Designing an antibody against a DUF551 domain

How does an antibody grip a surface where histidine and tyrosine rings mingle with aliphatic side chains and charges of both signs? That is the problem posed by the strands and loops of this site on a DUF551 domain-containing protein. The complexes described here are predicted structures, and every effect on binding is computed from them rather than measured.

Target sequence: MSKWIKCSEMLPGNGCTDKEFLVYETLNNAVQHDYYIVPDDGRKPFWNHYGKYVTHWMPLPEPPQE

Starting antibody Fv: VH: EVQLVESGGGLVKPGGSLKLSCAASGFNFSGRSMSWVRQSPEKRLEWVAEVSSSGIFRYYPDTLTGRFTISRDNAKNTLYLEMTSLRSEDTAMYYCASYKGHFAYWGQGTLVTVSA VL: DIVMTQSPSSLAVSVGEKVTMSCRSSQSFDDDDDDGDNIAWFQQKPGQSPKMLIYWGNKLSSGVPDRFTGSGSGTDFTLTISSVQAEDLAVYYCKQNPYPHTFGGGTKLEIK

This is the structural model for those sequences.
Amino acid sequence: MSKWIKCSEMLPGNGCTDKEFLVYETLNNAVQHDYYIVPDDGRKPFWNHYGKYVTHWMPLPEPPQE
Amino acid sequence: EVQLVESGGGLVKPGGSLKLSCAASGFNFSGRSMSWVRQSPEKRLEWVAEVSSSGIFRYYPDTLTGRFTISRDNAKNTLYLEMTSLRSEDTAMYYCASYKGHFAYWGQGTLVTVSA
Amino acid sequence: DIVMTQSPSSLAVSVGEKVTMSCRSSQSFDDDDDDGDNIAWFQQKPGQSPKMLIYWGNKLSSGVPDRFTGSGSGTDFTLTISSVQAEDLAVYYCKQNPYPHTFGGGTKLEIK
């Protein structure tokens, strides 16, 4: 069973730039997709769509297997 | 060279339906979110729909939910917008666009006119 | 929904002048110490599709001249053209990234 990861405890690593995740965000209080961005100019990483409103994340599940 | 080519626009009566297509080339289509954005005759820009790179997540403004359906075929590098129950206020130039990264791309648009 | 309000609706300037235009959001996007903003700026020249100028608040798109600068925080964002050129005649739109994406009403820049 997948488990939400708190942003306060751990964020995706630097190799995850432009990678899509499930996120929980507090602007709408909803589960969304978002992209984790690790800029190449030294700025801190951030969430592309929901920024500071993202409190939890997890990897997208693998597609169903037959 | 990146290209986004919209098609399927035209004149349609109120209550009608229309399906737009956007053929993409010159970039990794399957790795990017894609959107439809429309521009009214008054030049207002309005986001209409977005689909995630995988095709799993689809987003619409509340005012268009239930009438418009975005989809994509990553094997054909094609984005779609199915529009139903069309009204005169849906008259606009419809662009396909990608917002991800340094290389946001917009097509030239396809005109949809909804008129009695 | 987050409303984006642009001002002025239009302005006219001479080549070489500095231009500043405003975009205000109905809710804050601030990260405390971070530079990543959810604002993008688009330029639409007459008869053309929109083109992205600035993304993540202040990052220039490839090929955009450095006379364009995006800035701002909280609810107030600006696009500045340090020395306007004749080819900058366009309508400029801001957009916010959270769903649903919303655009400002645009600022039309005219050259005297």

Numbering runs sequentially along each chain, without an antibody numbering scheme. At the start, heavy-chain CDR-H1 and CDR-H2 face the target strands around Glu20, His33 and Tyr35, while the light chain meets loop residues including Leu27, Phe46, His49 and Tyr50. Each trial modifies the working design, the best so far, and is compared with it.

1. Problem: What follows from shortening two CDR-H2 side chains with heavy-chain E50S/Y59T? Solution: Predicted binding is about the same, so the working design stays. Glu50 only grazes target His33 and His49, and Ser50 finds no steady partner. Tyr59 hydrogen-bonds to target Gln32 and the His33 backbone and lies against His33, which Thr59 merely brushes. New backbone hydrogen bonds from heavy-chain Ser33 and Ser53 may compensate, although some light-chain contacts also disappear.

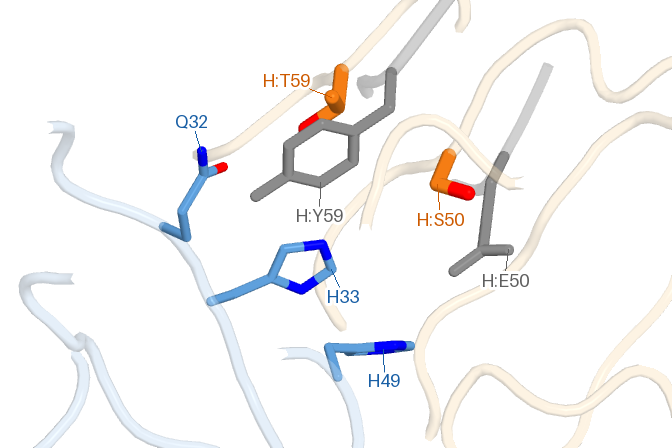
Heavy-chain E50S/Y59T with target Gln32, His33 and His49, showing old side chains in gray, new ones in orange and target residues in blue. Throughout, dashed lines are the polar contacts of just the one model drawn; the text counts only contacts that most of the models share.

2. Problem: How does the design fare with heavy-chain F57H and light-chain D33E? Solution: It is predicted to bind more weakly and is set aside. Phe57 in CDR-H2 rests against target Leu22, His33 and Leu60, whereas Asp33 in CDR-L1 has no lasting contact. A polar histidine may suit those leucines poorly, but the variant cannot be placed reliably on the target, and either replacement could be responsible.

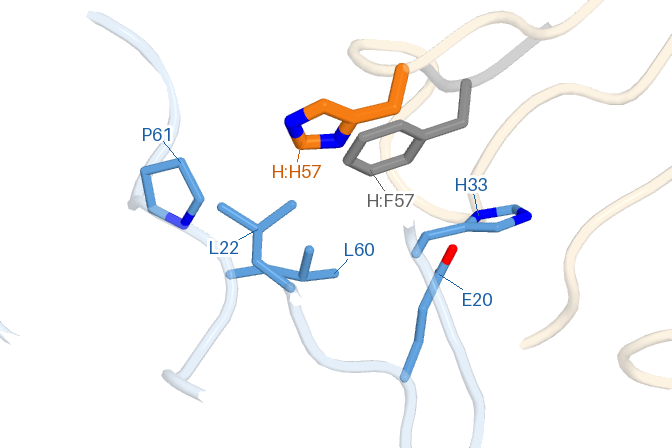
Heavy-chain F57H with target Glu20, Leu22, His33, Leu60 and Pro61.

3. Problem: What does heavy-chain Y59V do alone? Solution: Predicted binding hardly changes, and valine is not adopted. It lacks the ring and hydroxyl that Tyr59 offers target Gln32 and His33. The new complex is too uncertain to show whether anything compensates, so this apparent tolerance deserves caution.

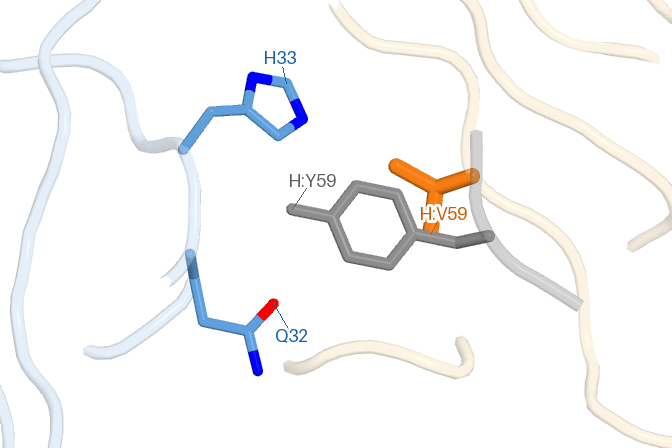
Heavy-chain Y59V with target Gln32 and His33.

4. Problem: Does exchanging a CDR-L1 ring for an amide, light-chain F29Q, matter? Solution: The variant is predicted to bind about as well, leaving the working design unchanged. Phe29 only skims target Lys52, and Gln29 makes no steady contact, so there is probably little to lose. Next door, light-chain Ser28 gains a hydrogen bond to that lysine, while heavy-chain Phe57 loses touch with target Leu60.

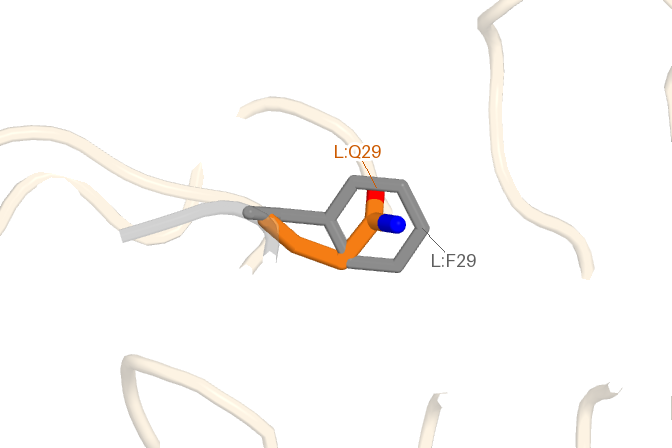
Light-chain F29Q, with no target residue near enough to draw.

5. Problem: What is the effect of light-chain P98I in CDR-L3? Solution: This replacement is predicted to improve binding greatly and enters the working design. Both proline and isoleucine sit against target Leu27 and Tyr50, so the partners alone do not explain the gain. The branched hydrocarbon may fit them more snugly, and removing proline may let the loop relax. Elsewhere, heavy-chain Ser52 and Ser53 gain hydrogen bonds to target Glu20 and Tyr35, respectively, while light-chain Tyr99 loses a backbone hydrogen bond to target Tyr50.

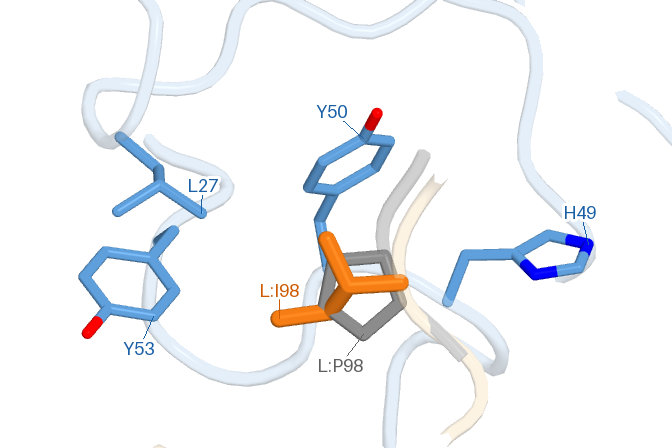
Light-chain P98I with target Leu27, His49, Tyr50 and Tyr53.

6. Problem: What happens when two aromatics become aliphatic, through heavy-chain F57V and light-chain Y99L? Solution: The pair is predicted to impair binding severely and is dropped. Val57 scarcely reaches target Leu22 and Leu60 and loses His33. Tyr99 in CDR-L3 hydrogen-bonds to target His33 and His49 and presses against both and Tyr50, whereas Leu99 keeps only the packing with His49. Lost reach and lost hydrogen bonding probably both contribute, though their shares cannot be separated.

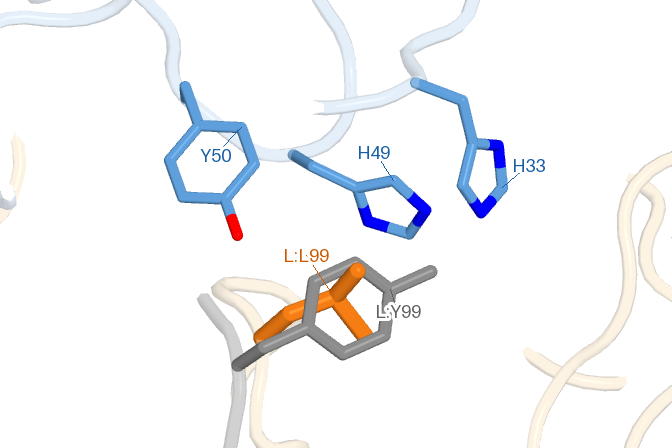
Light-chain Y99L with target His33, His49 and Tyr50.

7. Problem: How does CDR-H2 respond to heavy-chain S53N/Y59F? Solution: The variant is predicted to bind far more weakly, so neither replacement is kept. Ser53 hydrogen-bonds to target Glu20 and, through its backbone, to Tyr35. Asparagine needs more room, while Phe59 lacks the hydroxyl available to target Gln32 and His33. The earlier tolerance at position 59 casts suspicion on Asn53, but no dependable structure emerges to confirm this.

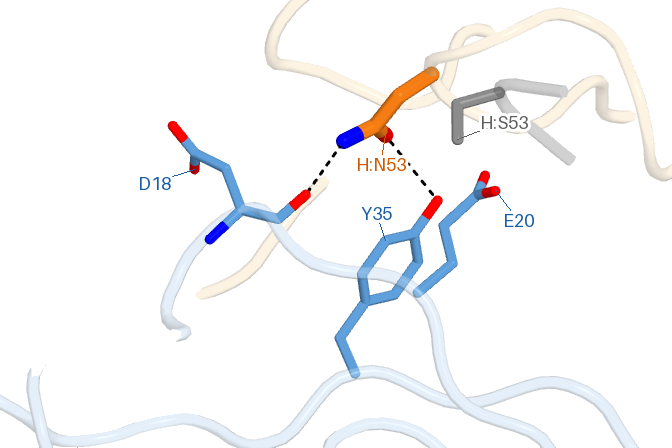
Heavy-chain S53N with target Asp18, Glu20 and Tyr35.

8. Problem: What does a small polar residue do in CDR-L3, as light-chain I98S? Solution: Serine is predicted to impair binding, and isoleucine stays. Ser98 still meets target Tyr50 but no longer reaches Leu27. This suggests that nonpolar bulk spanning both residues is useful.

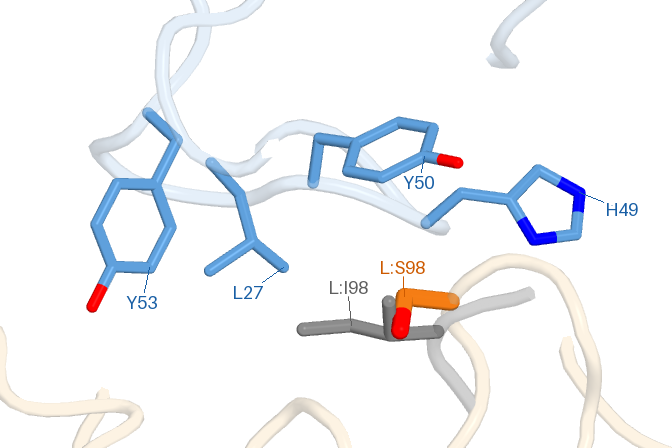
Light-chain I98S with target Leu27, His49, Tyr50 and Tyr53.

9. Problem: What comes of making CDR-L1 less polar with light-chain D32A/N38L? Solution: The variant is predicted to bind more tightly and becomes the working design. Neither Asp32 nor Ala32 holds a steady contact. Position 38 trades a hydrogen bond to the target His49 backbone for packing against Asn48 and His49. Light-chain Trp56 also picks up target Pro39, and light-chain Ile98 reaches target Tyr53. Broader packing plausibly outweighs the lost bond, although removing the aspartate's charge may also help.

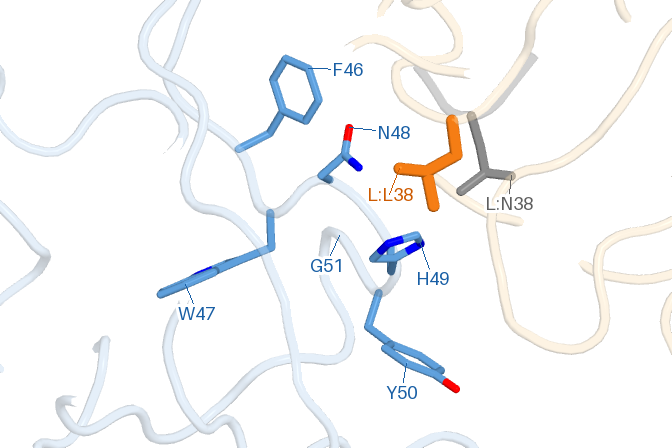
Light-chain N38L with the target loop from Phe46 to Gly51.

10. Problem: What if one aspartate is added and another removed, through heavy-chain S53D and light-chain D33S? Solution: Predicted binding stays level, and the pair is not carried forward. Asp53 replaces the hydrogen bond to target Glu20 with a close approach of like charges, while light-chain position 33 remains without a steady partner. A new salt bridge from light-chain Asp34 to target Lys44, along with contacts from heavy-chain Lys100 to target Asp18 and Tyr35, may offset the repulsion.

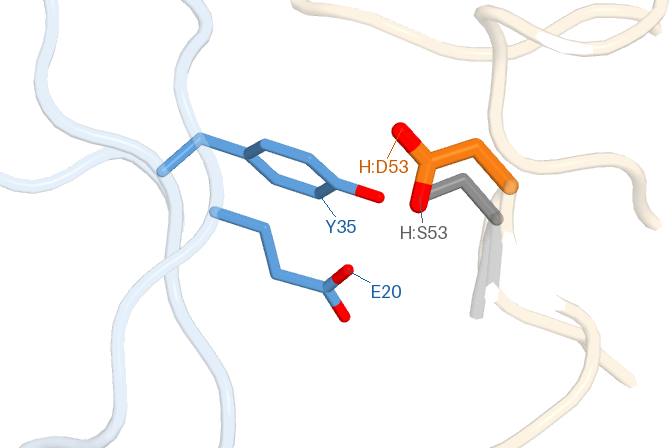
Heavy-chain S53D with target Glu20 and Tyr35.

11. Problem: How do two opposite charges, heavy-chain S33E and light-chain Y99R, affect the complex? Solution: Together they are predicted to improve binding, and both join the working design. In CDR-H1, Glu33 gives up serine's hydrogen bond to target Tyr35, still lies against that ring, and hydrogen-bonds to target His49. Arg99 loses tyrosine's packing with target His33 but bonds to its backbone, retaining the hydrogen bond to His49 and the packing with His49 and Tyr50. Long side chains with polar tips may suit these rings by packing and bonding at once, but neither replacement can be credited alone.

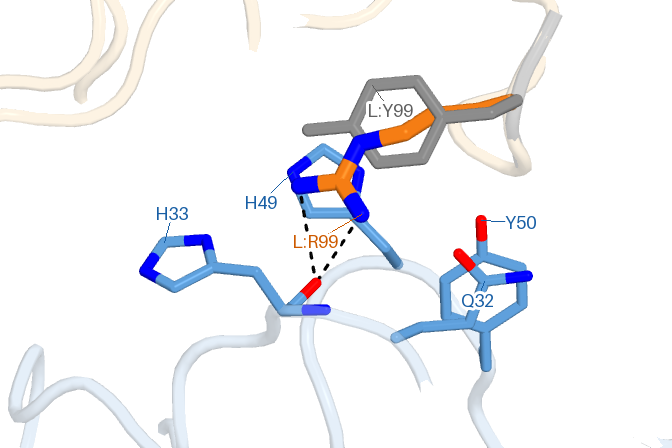
Light-chain Y99R with target Gln32, His33, His49 and Tyr50.

12. Problem: What results from light-chain L38A/N97E? Solution: The design is predicted to bind much more weakly and is discarded. Leu38 now rests on target Phe46, a contact that alanine loses. Asn97 in CDR-L3 hydrogen-bonds to the target Asn48 backbone and, through its own backbone, to His49, whereas Glu97 only grazes His49. Two holds on the same target loop vanish together, which may explain the size of the loss.

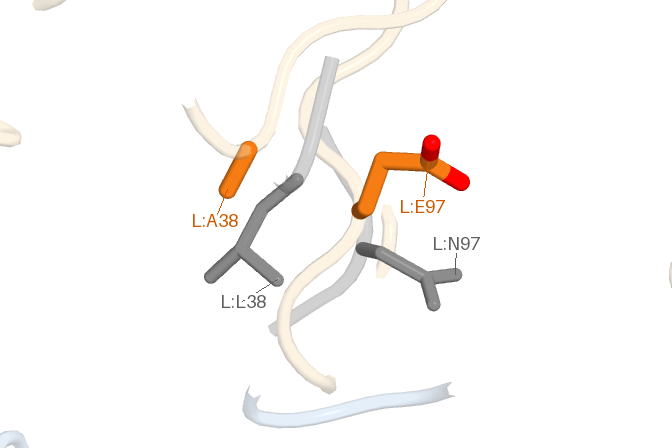
Light-chain L38A/N97E, with the old binder laid onto the new pose and no target residue near enough to draw.

13. Problem: How does a long, charged side chain behave in light-chain I98R? Solution: Arginine is predicted to impair binding sharply, so Ile98 remains. Arg98 keeps isoleucine's contacts with target Leu27 and Tyr53 but loses Tyr50, and light-chain Ser28 loses its backbone hydrogen bond to target Tyr53. Considered alongside proline and serine, this suggests that the position needs both a suitable shape and nonpolar character.

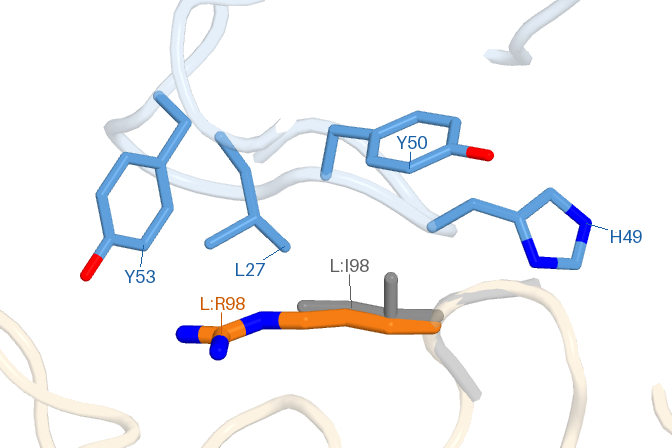
Light-chain I98R with target Leu27, His49, Tyr50 and Tyr53.

14. Problem: What does heavy-chain E33Y/Y99N, spanning CDR-H1 and CDR-H3, bring? Solution: It is predicted to impair binding greatly and is not retained. Tyr33 lies against target Glu20, His33 and Tyr35 and hydrogen-bonds to His33, but glutamate's bond to His49 is gone. Heavy-chain Tyr99 has no steady contact, while Asn99 bonds through its backbone to target Tyr35. These contacts do not readily explain so large a loss. Perhaps Glu33 balances the charge of light-chain Arg99, or heavy-chain Tyr99 supports its own loop.

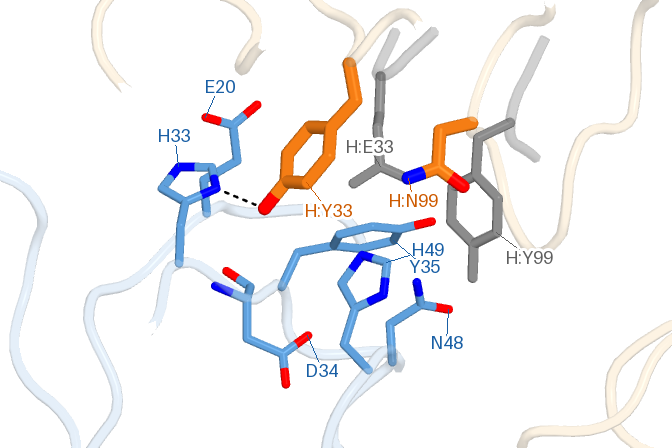
Heavy-chain E33Y/Y99N with target Glu20, His33, Asp34, Tyr35, Asn48 and His49.

15. Problem: Does adding a side chain in CDR-L1, light-chain G36V, make a difference? Solution: Binding is predicted to be much the same, and glycine stays. Gly36 has only a glancing contact with target Arg43, and Val36 has no steady one, so the extra hydrocarbon apparently finds nothing to cover.

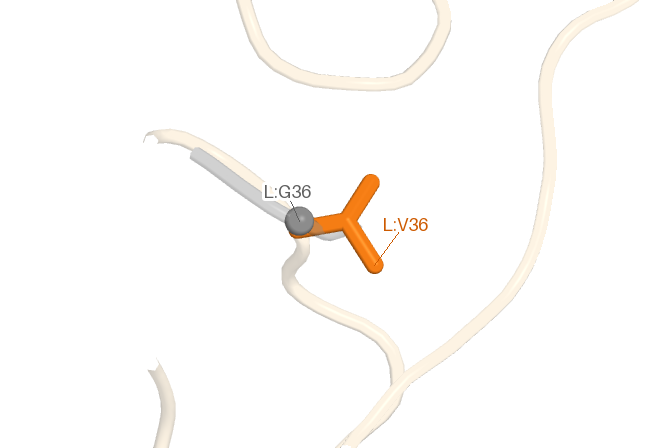
Light-chain G36V, with no target residue near enough to draw.

16. Problem: What happens when heavy-chain G101R accompanies light-chain G36V? Solution: No clear change in binding is predicted, and the working design stands. Unlike glycine, Arg101 in CDR-H3 engages the target, forming a salt bridge with Asp18, while Val36 again lacks a partner. The attraction may do no more than repay the cost of removing water from the charges.

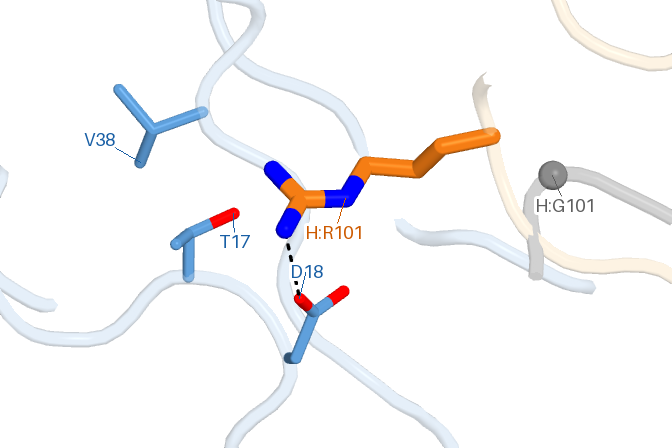
Heavy-chain G101R with target Thr17, Asp18 and Val38.

The best design overall comes from trial 11 and carries heavy-chain S33E with light-chain D32A/N38L/P98I/Y99R. It is predicted to bind far more tightly than the starting antibody, and its interface is modelled with confidence.

Final sequence: VH: EVQLVESGGGLVKPGGSLKLSCAASGFNFSGREMSWVRQSPEKRLEWVAEVSSSGIFRYYPDTLTGRFTISRDNAKNTLYLEMTSLRSEDTAMYYCASYKGHFAYWGQGTLVTVSA VL: DIVMTQSPSSLAVSVGEKVTMSCRSSQSFDDADDDGDLIAWFQQKPGQSPKMLIYWGNKLSSGVPDRFTGSGSGTDFTLTISSVQAEDLAVYYCKQNIRPHTFGGGTKLEIK

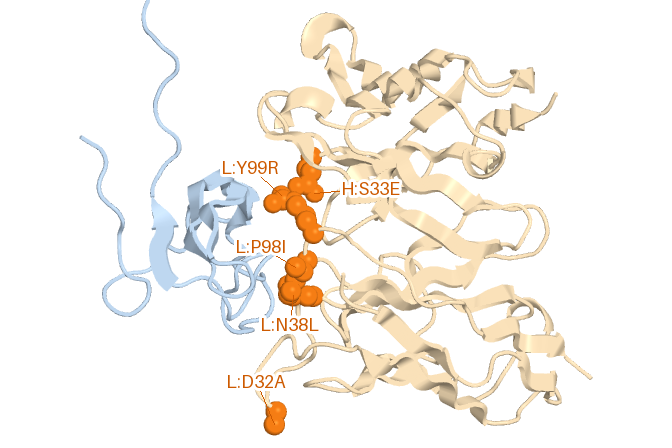
The whole final complex, with the target pale blue, the binder pale orange and side chains that differ from the start as orange spheres.

The predictions most clearly favor a branched nonpolar side chain at light-chain position 98, where isoleucine covers target Leu27, Tyr50 and Tyr53. On the evidence of paired replacements, they also favor hydrophobic light-chain Leu38 beside target Phe46, and long hydrogen-bonding side chains, heavy-chain Glu33 and light-chain Arg99, around target His49.

The favored design keeps an aromatic heavy-chain Phe57 against target Leu22, His33 and Leu60, a small heavy-chain Ser53 bonded to target Glu20, and the amide of light-chain Asn97 bonded to the target Asn48 backbone. Light-chain Trp56 adds packing, and light-chain Lys59 pairs with target Asp40 and Asp41, though neither is varied.

The predictions argue against proline, serine or arginine at light-chain position 98. Less certainly, they warn against losing the phenyl ring at heavy-chain 57, the hydrogen-bond donors at light-chain 97 and 99, or the bulk at light-chain 38. An added salt bridge or a longer set of contacts does not by itself ensure tighter predicted binding.